Mutational analysis of a minibinder against an M23 peptidase domain protein

The target was a peptidase M23 domain-containing protein from Acetobacteraceae.

Target sequence: MPVAGRLTRDFGDAAAGGPARGLTYAAPPGARVVSPCGGRAVFSGPFRSYGLLLIVDCGNGYHFVLAGLERLDAEAGSRLLAGEPVGVLGGGDSGEGGRASLYVELRRNGQAVDPKGWFRARS

Starting binder sequence: MSAREELIAEKAAIVRQMNRQGISDEKAHEALDILLDLSVDIGLPPSEQKREFVREVKELLAQ

Folding the sequences together gives this model.
Amino acid sequence: MPVAGRLTRDFGDAAAGGPARGLTYAAPPGARVVSPCGGRAVFSGPFRSYGLLLIVDCGNGYHFVLAGLERLDAEAGSRLLAGEPVGVLGGGDSGEGGRASLYVELRRNGQAVDPKGWFRARS
Amino acid sequence: MSAREELIAEKAAIVRQMNRQGISDEKAHEALDILLDLSVDIGLPPSEQKREFVREVKELLAQ
């Protein structure tokens, strides 16, 4: 699990843009985010409305996408261990309940797949 | 230039940024394809999605 939090949207759940292609976790502000795989960061930075986004090349055609971070500690090009800290989630506005969200997507050969299969295989 | 040529140029610019960070051409294209697929917004017309993508790439390259 890339963050200690509550799953608030599961893979395939109905969403405004069609079935969700990843997982959404709610976690306390400042929650630590870790790499879900050993691999190499291939993108690390701001992207569109996703906030700070990290893509990790896990090998064998797998990529993890982590989005919604407040701070990224991994640079593109760097090697990562599974469980290595890669950043933190932000604080929500103090007046709005203070929950932060992490979006997690797993791609196999470029196609979104259910990340829970990865987590089960590693447990 | 055509929309296709414009997209090709945009992708090349992103790959160059990734190359500057040490990512090989092959791995950069793999990541770029994922980024482009993430940028698809079902609720926006394709031309608006493309303009937003171009804006994001230009902002990224200006850093």

All structures and mutational effects were computed, and none was measured experimentally.

1. The first mutant combined D37->L and L38->E in helix 2 of the binder. D37 had formed salt bridges with target R21 and R107, while L38 lay against target Y50 and made a backbone hydrogen bond to it. Predicted binding was greatly reduced from that of the starting design. No reliable binding mode emerged, plausibly because a charge partner was removed and a carboxylate replaced a hydrophobic contact.

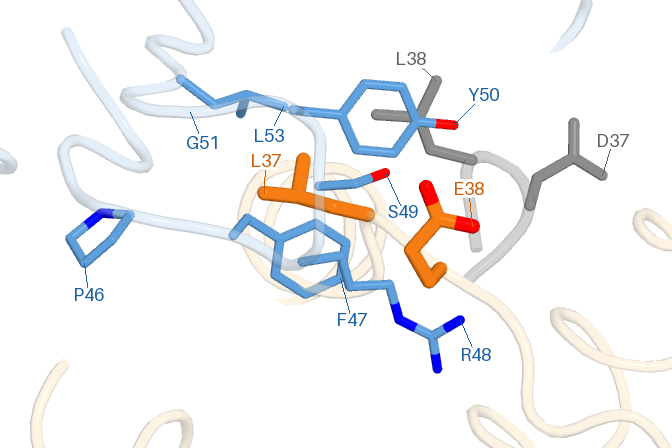
L38->E and D37->L overlaid on the earlier pose near target F47, R48, Y50 and L53, with old side chains gray, new ones orange and target residues blue. In every panel, a dashed line is a polar contact in that particular model; a bond that most other predictions lack is treated as absent in the text.

2. I42->A and F53->L shortened two side chains of the starting binder: I42 had no persistent contact, and F53 rested on target F47. The pair was predicted to be neutral and was not kept. In a shifted pose, L53 lost the aromatic contact, A42 met target Y50 and binder D41 paired with target R21, so gains may have offset losses.

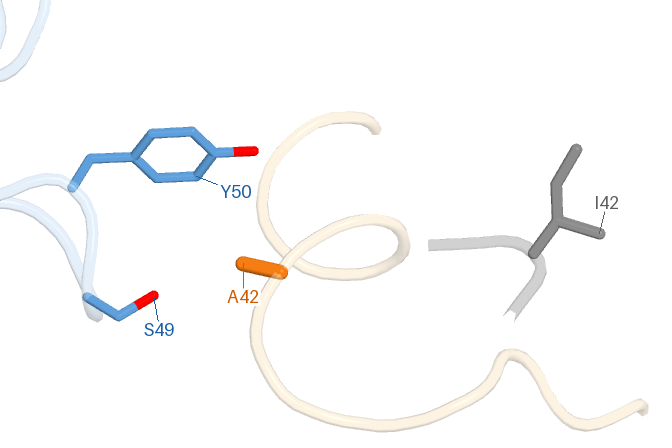
I42->A beside target S49 and Y50, with the old binder overlaid on the new pose.

3. L35->F enlarged a helix 2 leucine nestled among target F43, F47 and I55. The modelled interface deteriorated, and the binder could not be placed with confidence. Since phenylalanine is also hydrophobic, the likely difficulty was fitting its larger, rigid ring into this site.

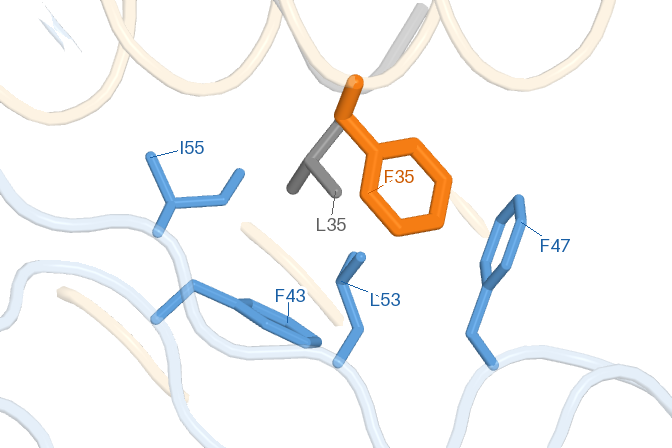
L35->F among target F43, F47, L53 and I55.

4. I34->R, D37->R and I42->P were introduced together in helix 2. I34 had touched target I55, H63 and R107, D37 had paired with target R21 and R107, and I42 had no stable partner. The mutant was inferior by the score, and its position was uncertain. Repulsion between binder and target arginines, or distortion of the helix by proline, could have contributed.

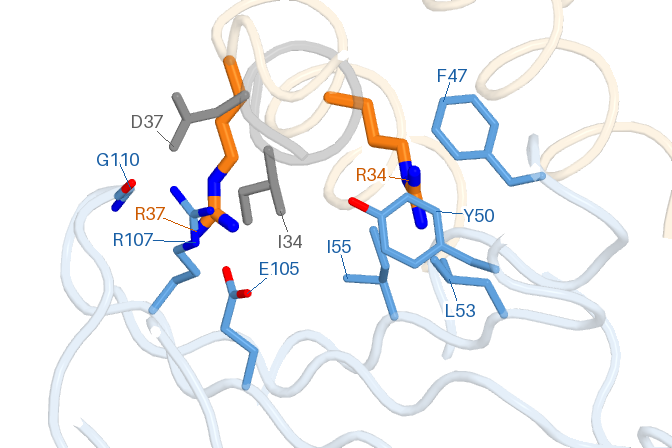
D37->R and I34->R overlaid on the earlier pose near target Y50, I55, E105 and R107.

5. I23->V, F53->Y and L60->K altered a loop residue lying on target V42 and two helix 3 residues, which respectively contacted target F47 and grazed target P46. Predicted binding was unchanged, and the starting design was retained. V23 reached target V42 and A76, Y53 met target F47 and R48, and K60 had no lasting contact. The conservative changes apparently preserved the existing packing.

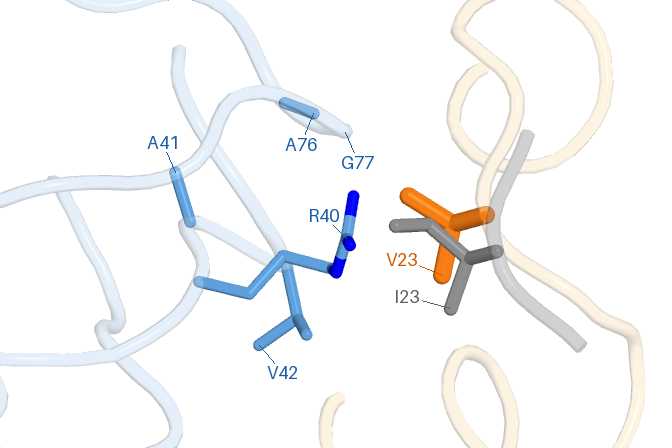
I23->V beside target R40, V42 and A76.

6. I34->M replaced the isoleucine against target I55, H63 and R107, and S39->D replaced a serine that only brushed target R48. The combination was predicted to be neutral and was set aside. M34 kept H63 and R107 but lost I55, while D39 remained peripheral. New packing of binder L35 on target L53 and binder V40 on target Y103 may have compensated.

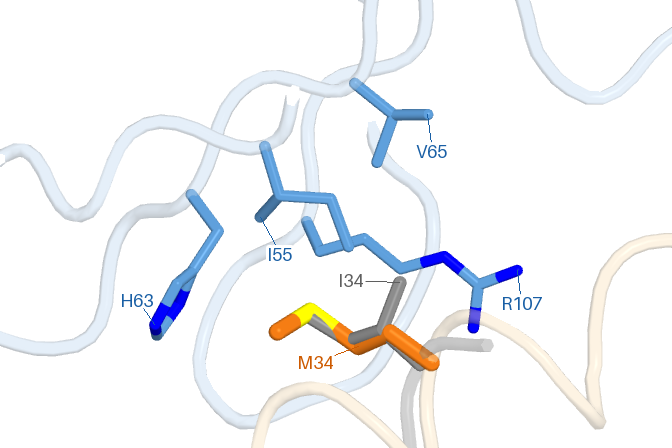
I34->M among target I55, H63, V65 and R107.

7. M18->W was paired with E30->S. M18 in helix 1 had leaned on target F43, and E30 in helix 2 had touched target H63, close to the like charge of target D57. Predicted binding was reduced, with no dependable pose. The bulk of tryptophan or loss of the H63 contact may have outweighed any relief of repulsion.

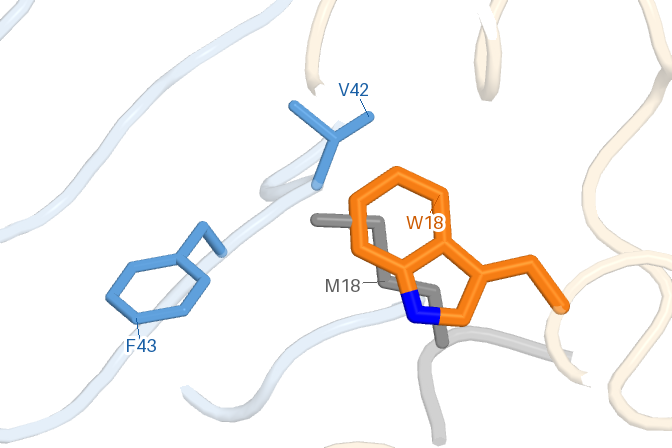
M18->W beside target V42 and F43.

8. I34->E put an acidic side chain in place of the isoleucine contacting target I55, H63 and R107. The modelled interface deteriorated sharply, leaving no well-defined complex. Despite the nearby arginine, the site seemed to need nonpolar packing, probably because partly burying a carboxylate strips it of water.

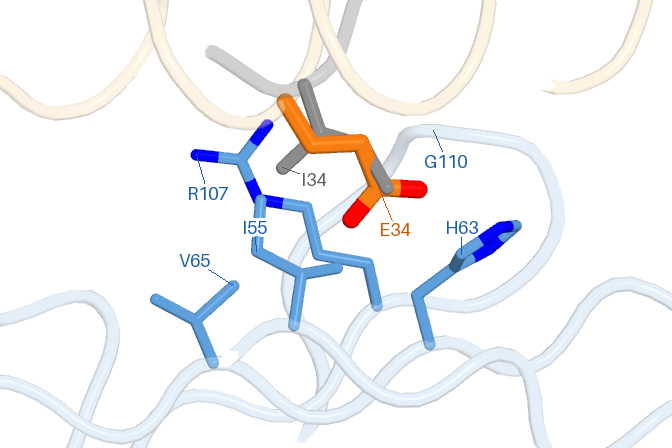
I34->E among target I55, H63, V65 and R107.

9. M18->R exchanged the methionine resting on target F43 for a long, basic residue. This mutation was predicted to be deleterious, and the binding mode was unresolved. Together with the tryptophan mutant, it suggested a preference here for a nonpolar side chain of moderate size.

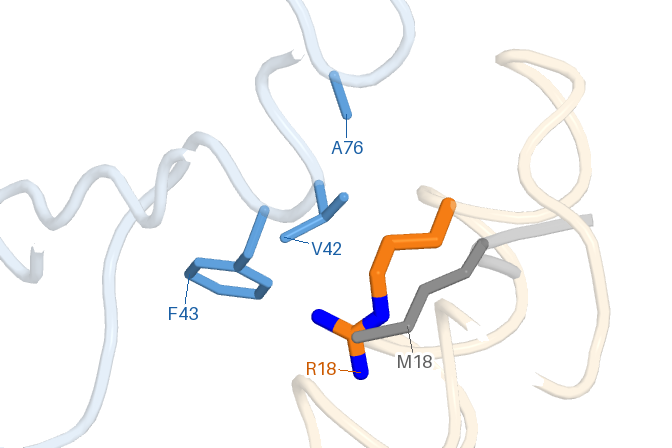
M18->R near target V42, F43 and A76.

10. I23->N, L38->I and E52->V changed binder residues that had, respectively, contacted target V42, engaged target Y50 and skirted target R48. The mutant was far inferior by the score and could not be positioned reliably. A polar amide against V42 or a β-branched side chain beside Y50 might have been responsible, but neither was tested alone.

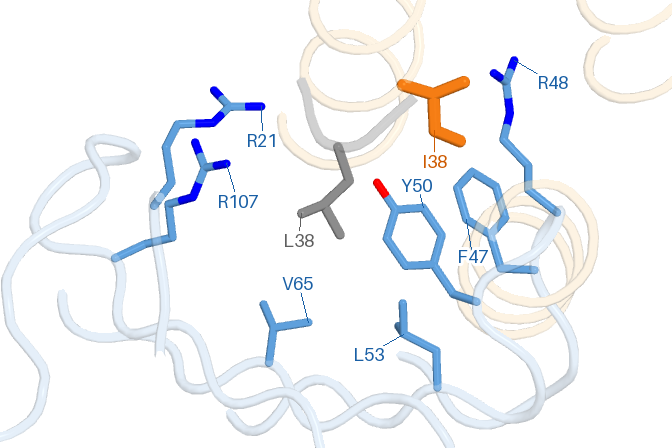
L38->I overlaid on the earlier pose near target F47, Y50 and L53.

11. G22->W, at a loop glycine without a regular target partner, accompanied L35->F at the leucine facing target F43, F47 and I55. Predicted binding was severely reduced, and no credible pose was found. The loss exceeded that of L35->F alone, suggesting that the loop needed the flexibility of glycine or lacked room for tryptophan.

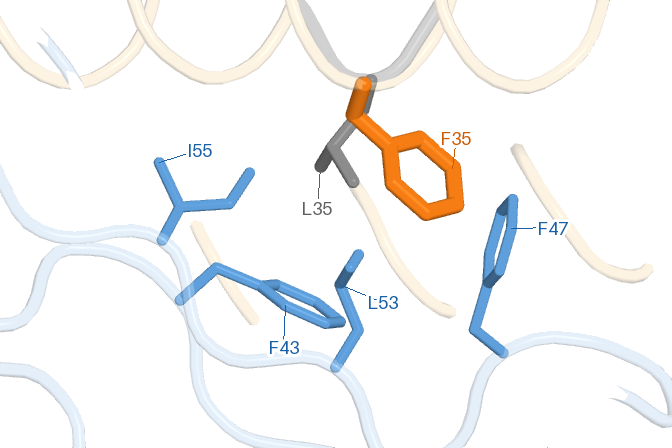
L35->F surrounded by target F43, F47, L53 and I55.

12. A31->L added bulk to a helix 2 alanine that sat against target V42. It was predicted to be strongly deleterious, so the starting sequence remained the best design so far. No contacts could be assigned with confidence. The helix probably approached the target too closely here to accommodate leucine.

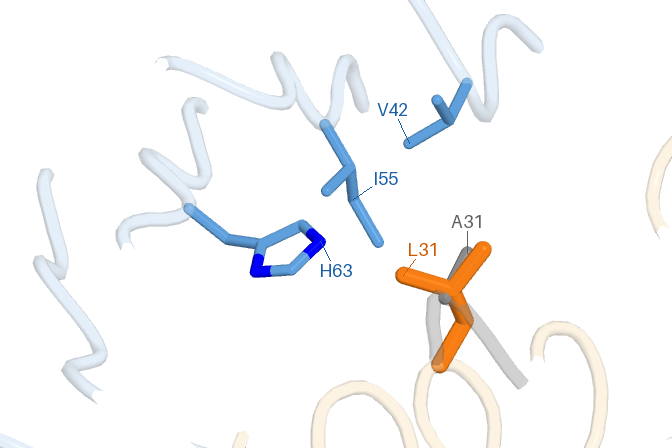
A31->L near target V42, I55 and H63.

13. Q21->A trimmed a helix 1 glutamine that touched target A76. The modelled interface improved, and the mutation was carried forward. A21 still contacted A76, and binder I14 gained packing on target F43. A small, helix-favoring side chain may have let helix 1 settle more closely on the hydrophobic surface.

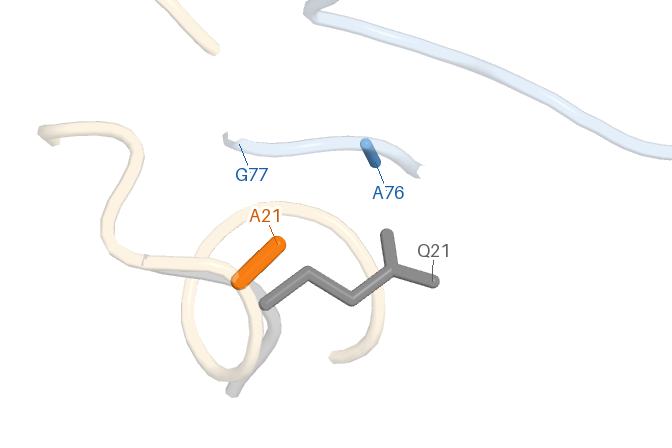
Q21->A beside target A76 and G77.

14. I23->V, I42->L and P45->V were added to the A21 design. There, I23 touched target R40 and V42, and P45 grazed target S101; I42 lay against target Y50 and Y103, with a backbone hydrogen bond to target T24. Predicted binding was improved, and all three were kept. V23 retained V42, L42 contacted target R48 and Y50, and V45 had no consistent partner. Binder K11 and I34 gained packing on target F47 and I55, respectively. This may have outweighed the loss of the salt bridge from D37 to target R21 and the backbone hydrogen bond from L38 to target Y50, although no single mutation could be credited.

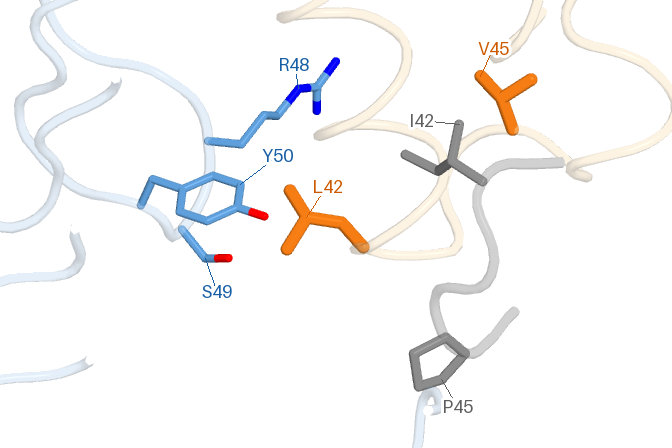
I42->L and P45->V near target R48, S49 and Y50, with the old binder overlaid on the new pose.

15. L7->M, K27->I and L42->Y were made in this new background. L7 had marginal contact with target R48, K27 formed a salt bridge with target D57, and L42 lay on target R48 and Y50. By the score, the mutant was far inferior to the best design so far, and its placement was uncertain. Loss of the salt bridge and crowding by tyrosine were both plausible causes.

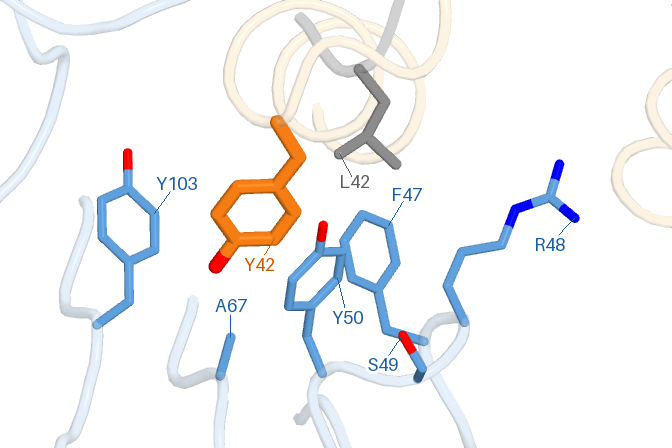
L42->Y near target F47, R48, Y50 and Y103.

16. S39->A removed the hydroxyl from a helix 2 serine that only skimmed target F47. Predicted binding was reduced. A39 made the same glancing contact, so the contacts did not explain the result.

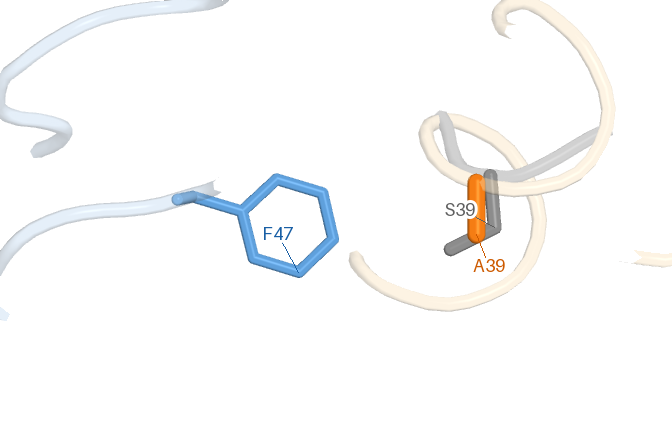
S39->A beside target F47.

17. V23->Q and I34->W replaced the loop valine on target V42 and the isoleucine on target I55, H63 and R107. The modelled interface deteriorated. Q23 formed hydrogen bonds to target D57 and H63, while W34 lost I55, reached target V65 and bonded to the backbone of target G110. The pose shifted, separating binder K11 from target F47 and binder M18 from target F43. The added hydrogen bonds apparently did not repay the lost hydrophobic packing.

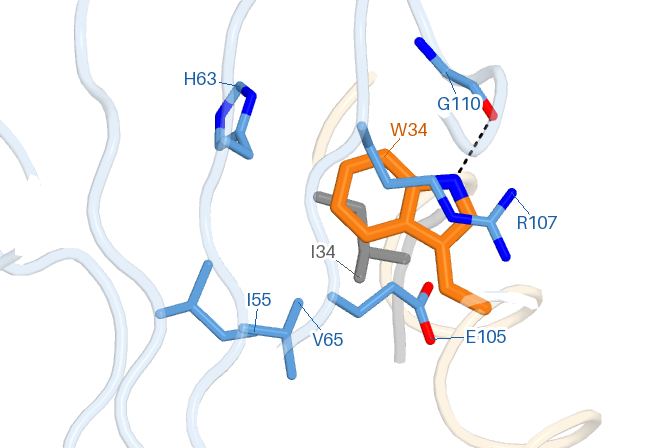
I34->W among target I55, H63, V65, R107 and G110.

18. K27->N substituted a short, neutral amide for the helix 2 lysine paired with target D57. The change was predicted to be deleterious. N27 touched target V42 and formed hydrogen bonds to target D57 and H63, but binder A31 lost V42 and binder I34 lost H63. Neutral hydrogen bonds seemed a poor substitute for the charge and reach of lysine.

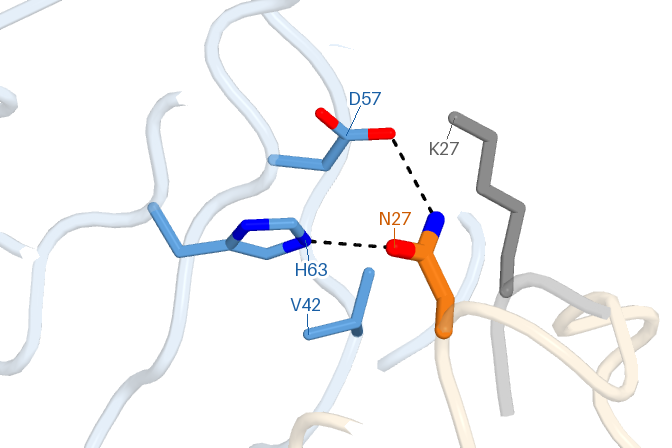
K27->N near target V42, D57 and H63.

19. K11->L and S47->P were introduced into mutant 14, still the best design so far. K11 in helix 1 had lain on target F47, near the positive charge of target R48, whereas binder S47 in helix 3 had no sustained contact. Predicted binding was greatly improved, and both mutations were kept. L11 preserved the F47 contact, and binder P47 remained without a partner. Binder L7 now packed against R48, and L38 regained its backbone hydrogen bond to target Y50, although some helix 2 packing was lost. Relief of charge repulsion was a likely explanation, but a contribution from the proline could not be excluded.

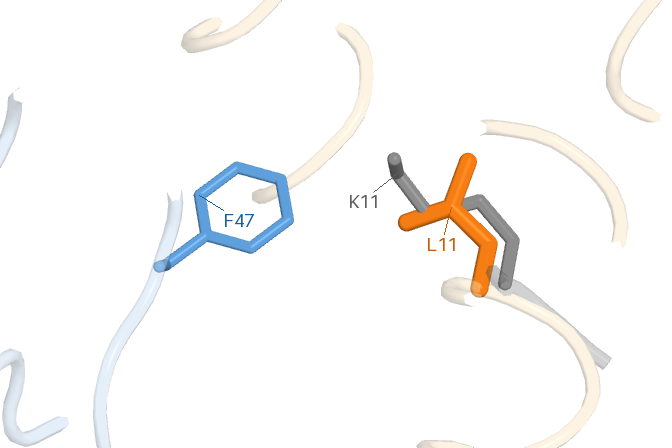
K11->L beside target F47.

Mutant 19 was the best design overall and was far superior to the start by the score. It carried K11->L, Q21->A, I23->V, I42->L, P45->V and S47->P.

Final binder sequence: MSAREELIAELAAIVRQMNRAGVSDEKAHEALDILLDLSVDLGLVPPEQKREFVREVKELLAQ

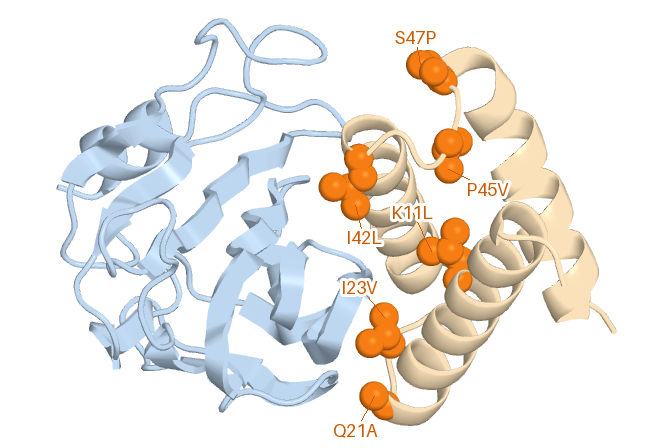
The whole final complex, with the target pale blue, the binder pale orange and side chains that differ from the start shown as orange spheres.

Overall, the predictions favored a binder that covered the target's strand residues V42, F43, F47, Y50 and I55 with aliphatic side chains of modest size. In helix 1, L11, I14 and M18 covered target F47 and F43. In helix 2, I34 and L35 met target I55, while L38 and L42 met target Y50. Small residues suited binder positions 21 and 31, and probably 22; in the final model, A21 and G22 made backbone hydrogen bonds to target R40. Valine or isoleucine at position 23 suited target V42.

Around this core, the predictions favored complementary charges: lysine at binder position 27 for target D57 and, less certainly, aspartates at 37 and 41 for target R107 and R21. They disfavored extra bulk at binder positions 31 and 35, arginine at 18, charge at 34, alanine in place of S39, and probably a positive charge at 11 beside target R48. Additional hydrogen bonds brought no predicted benefit in mutants that gave up core packing or the salt bridge to target D57.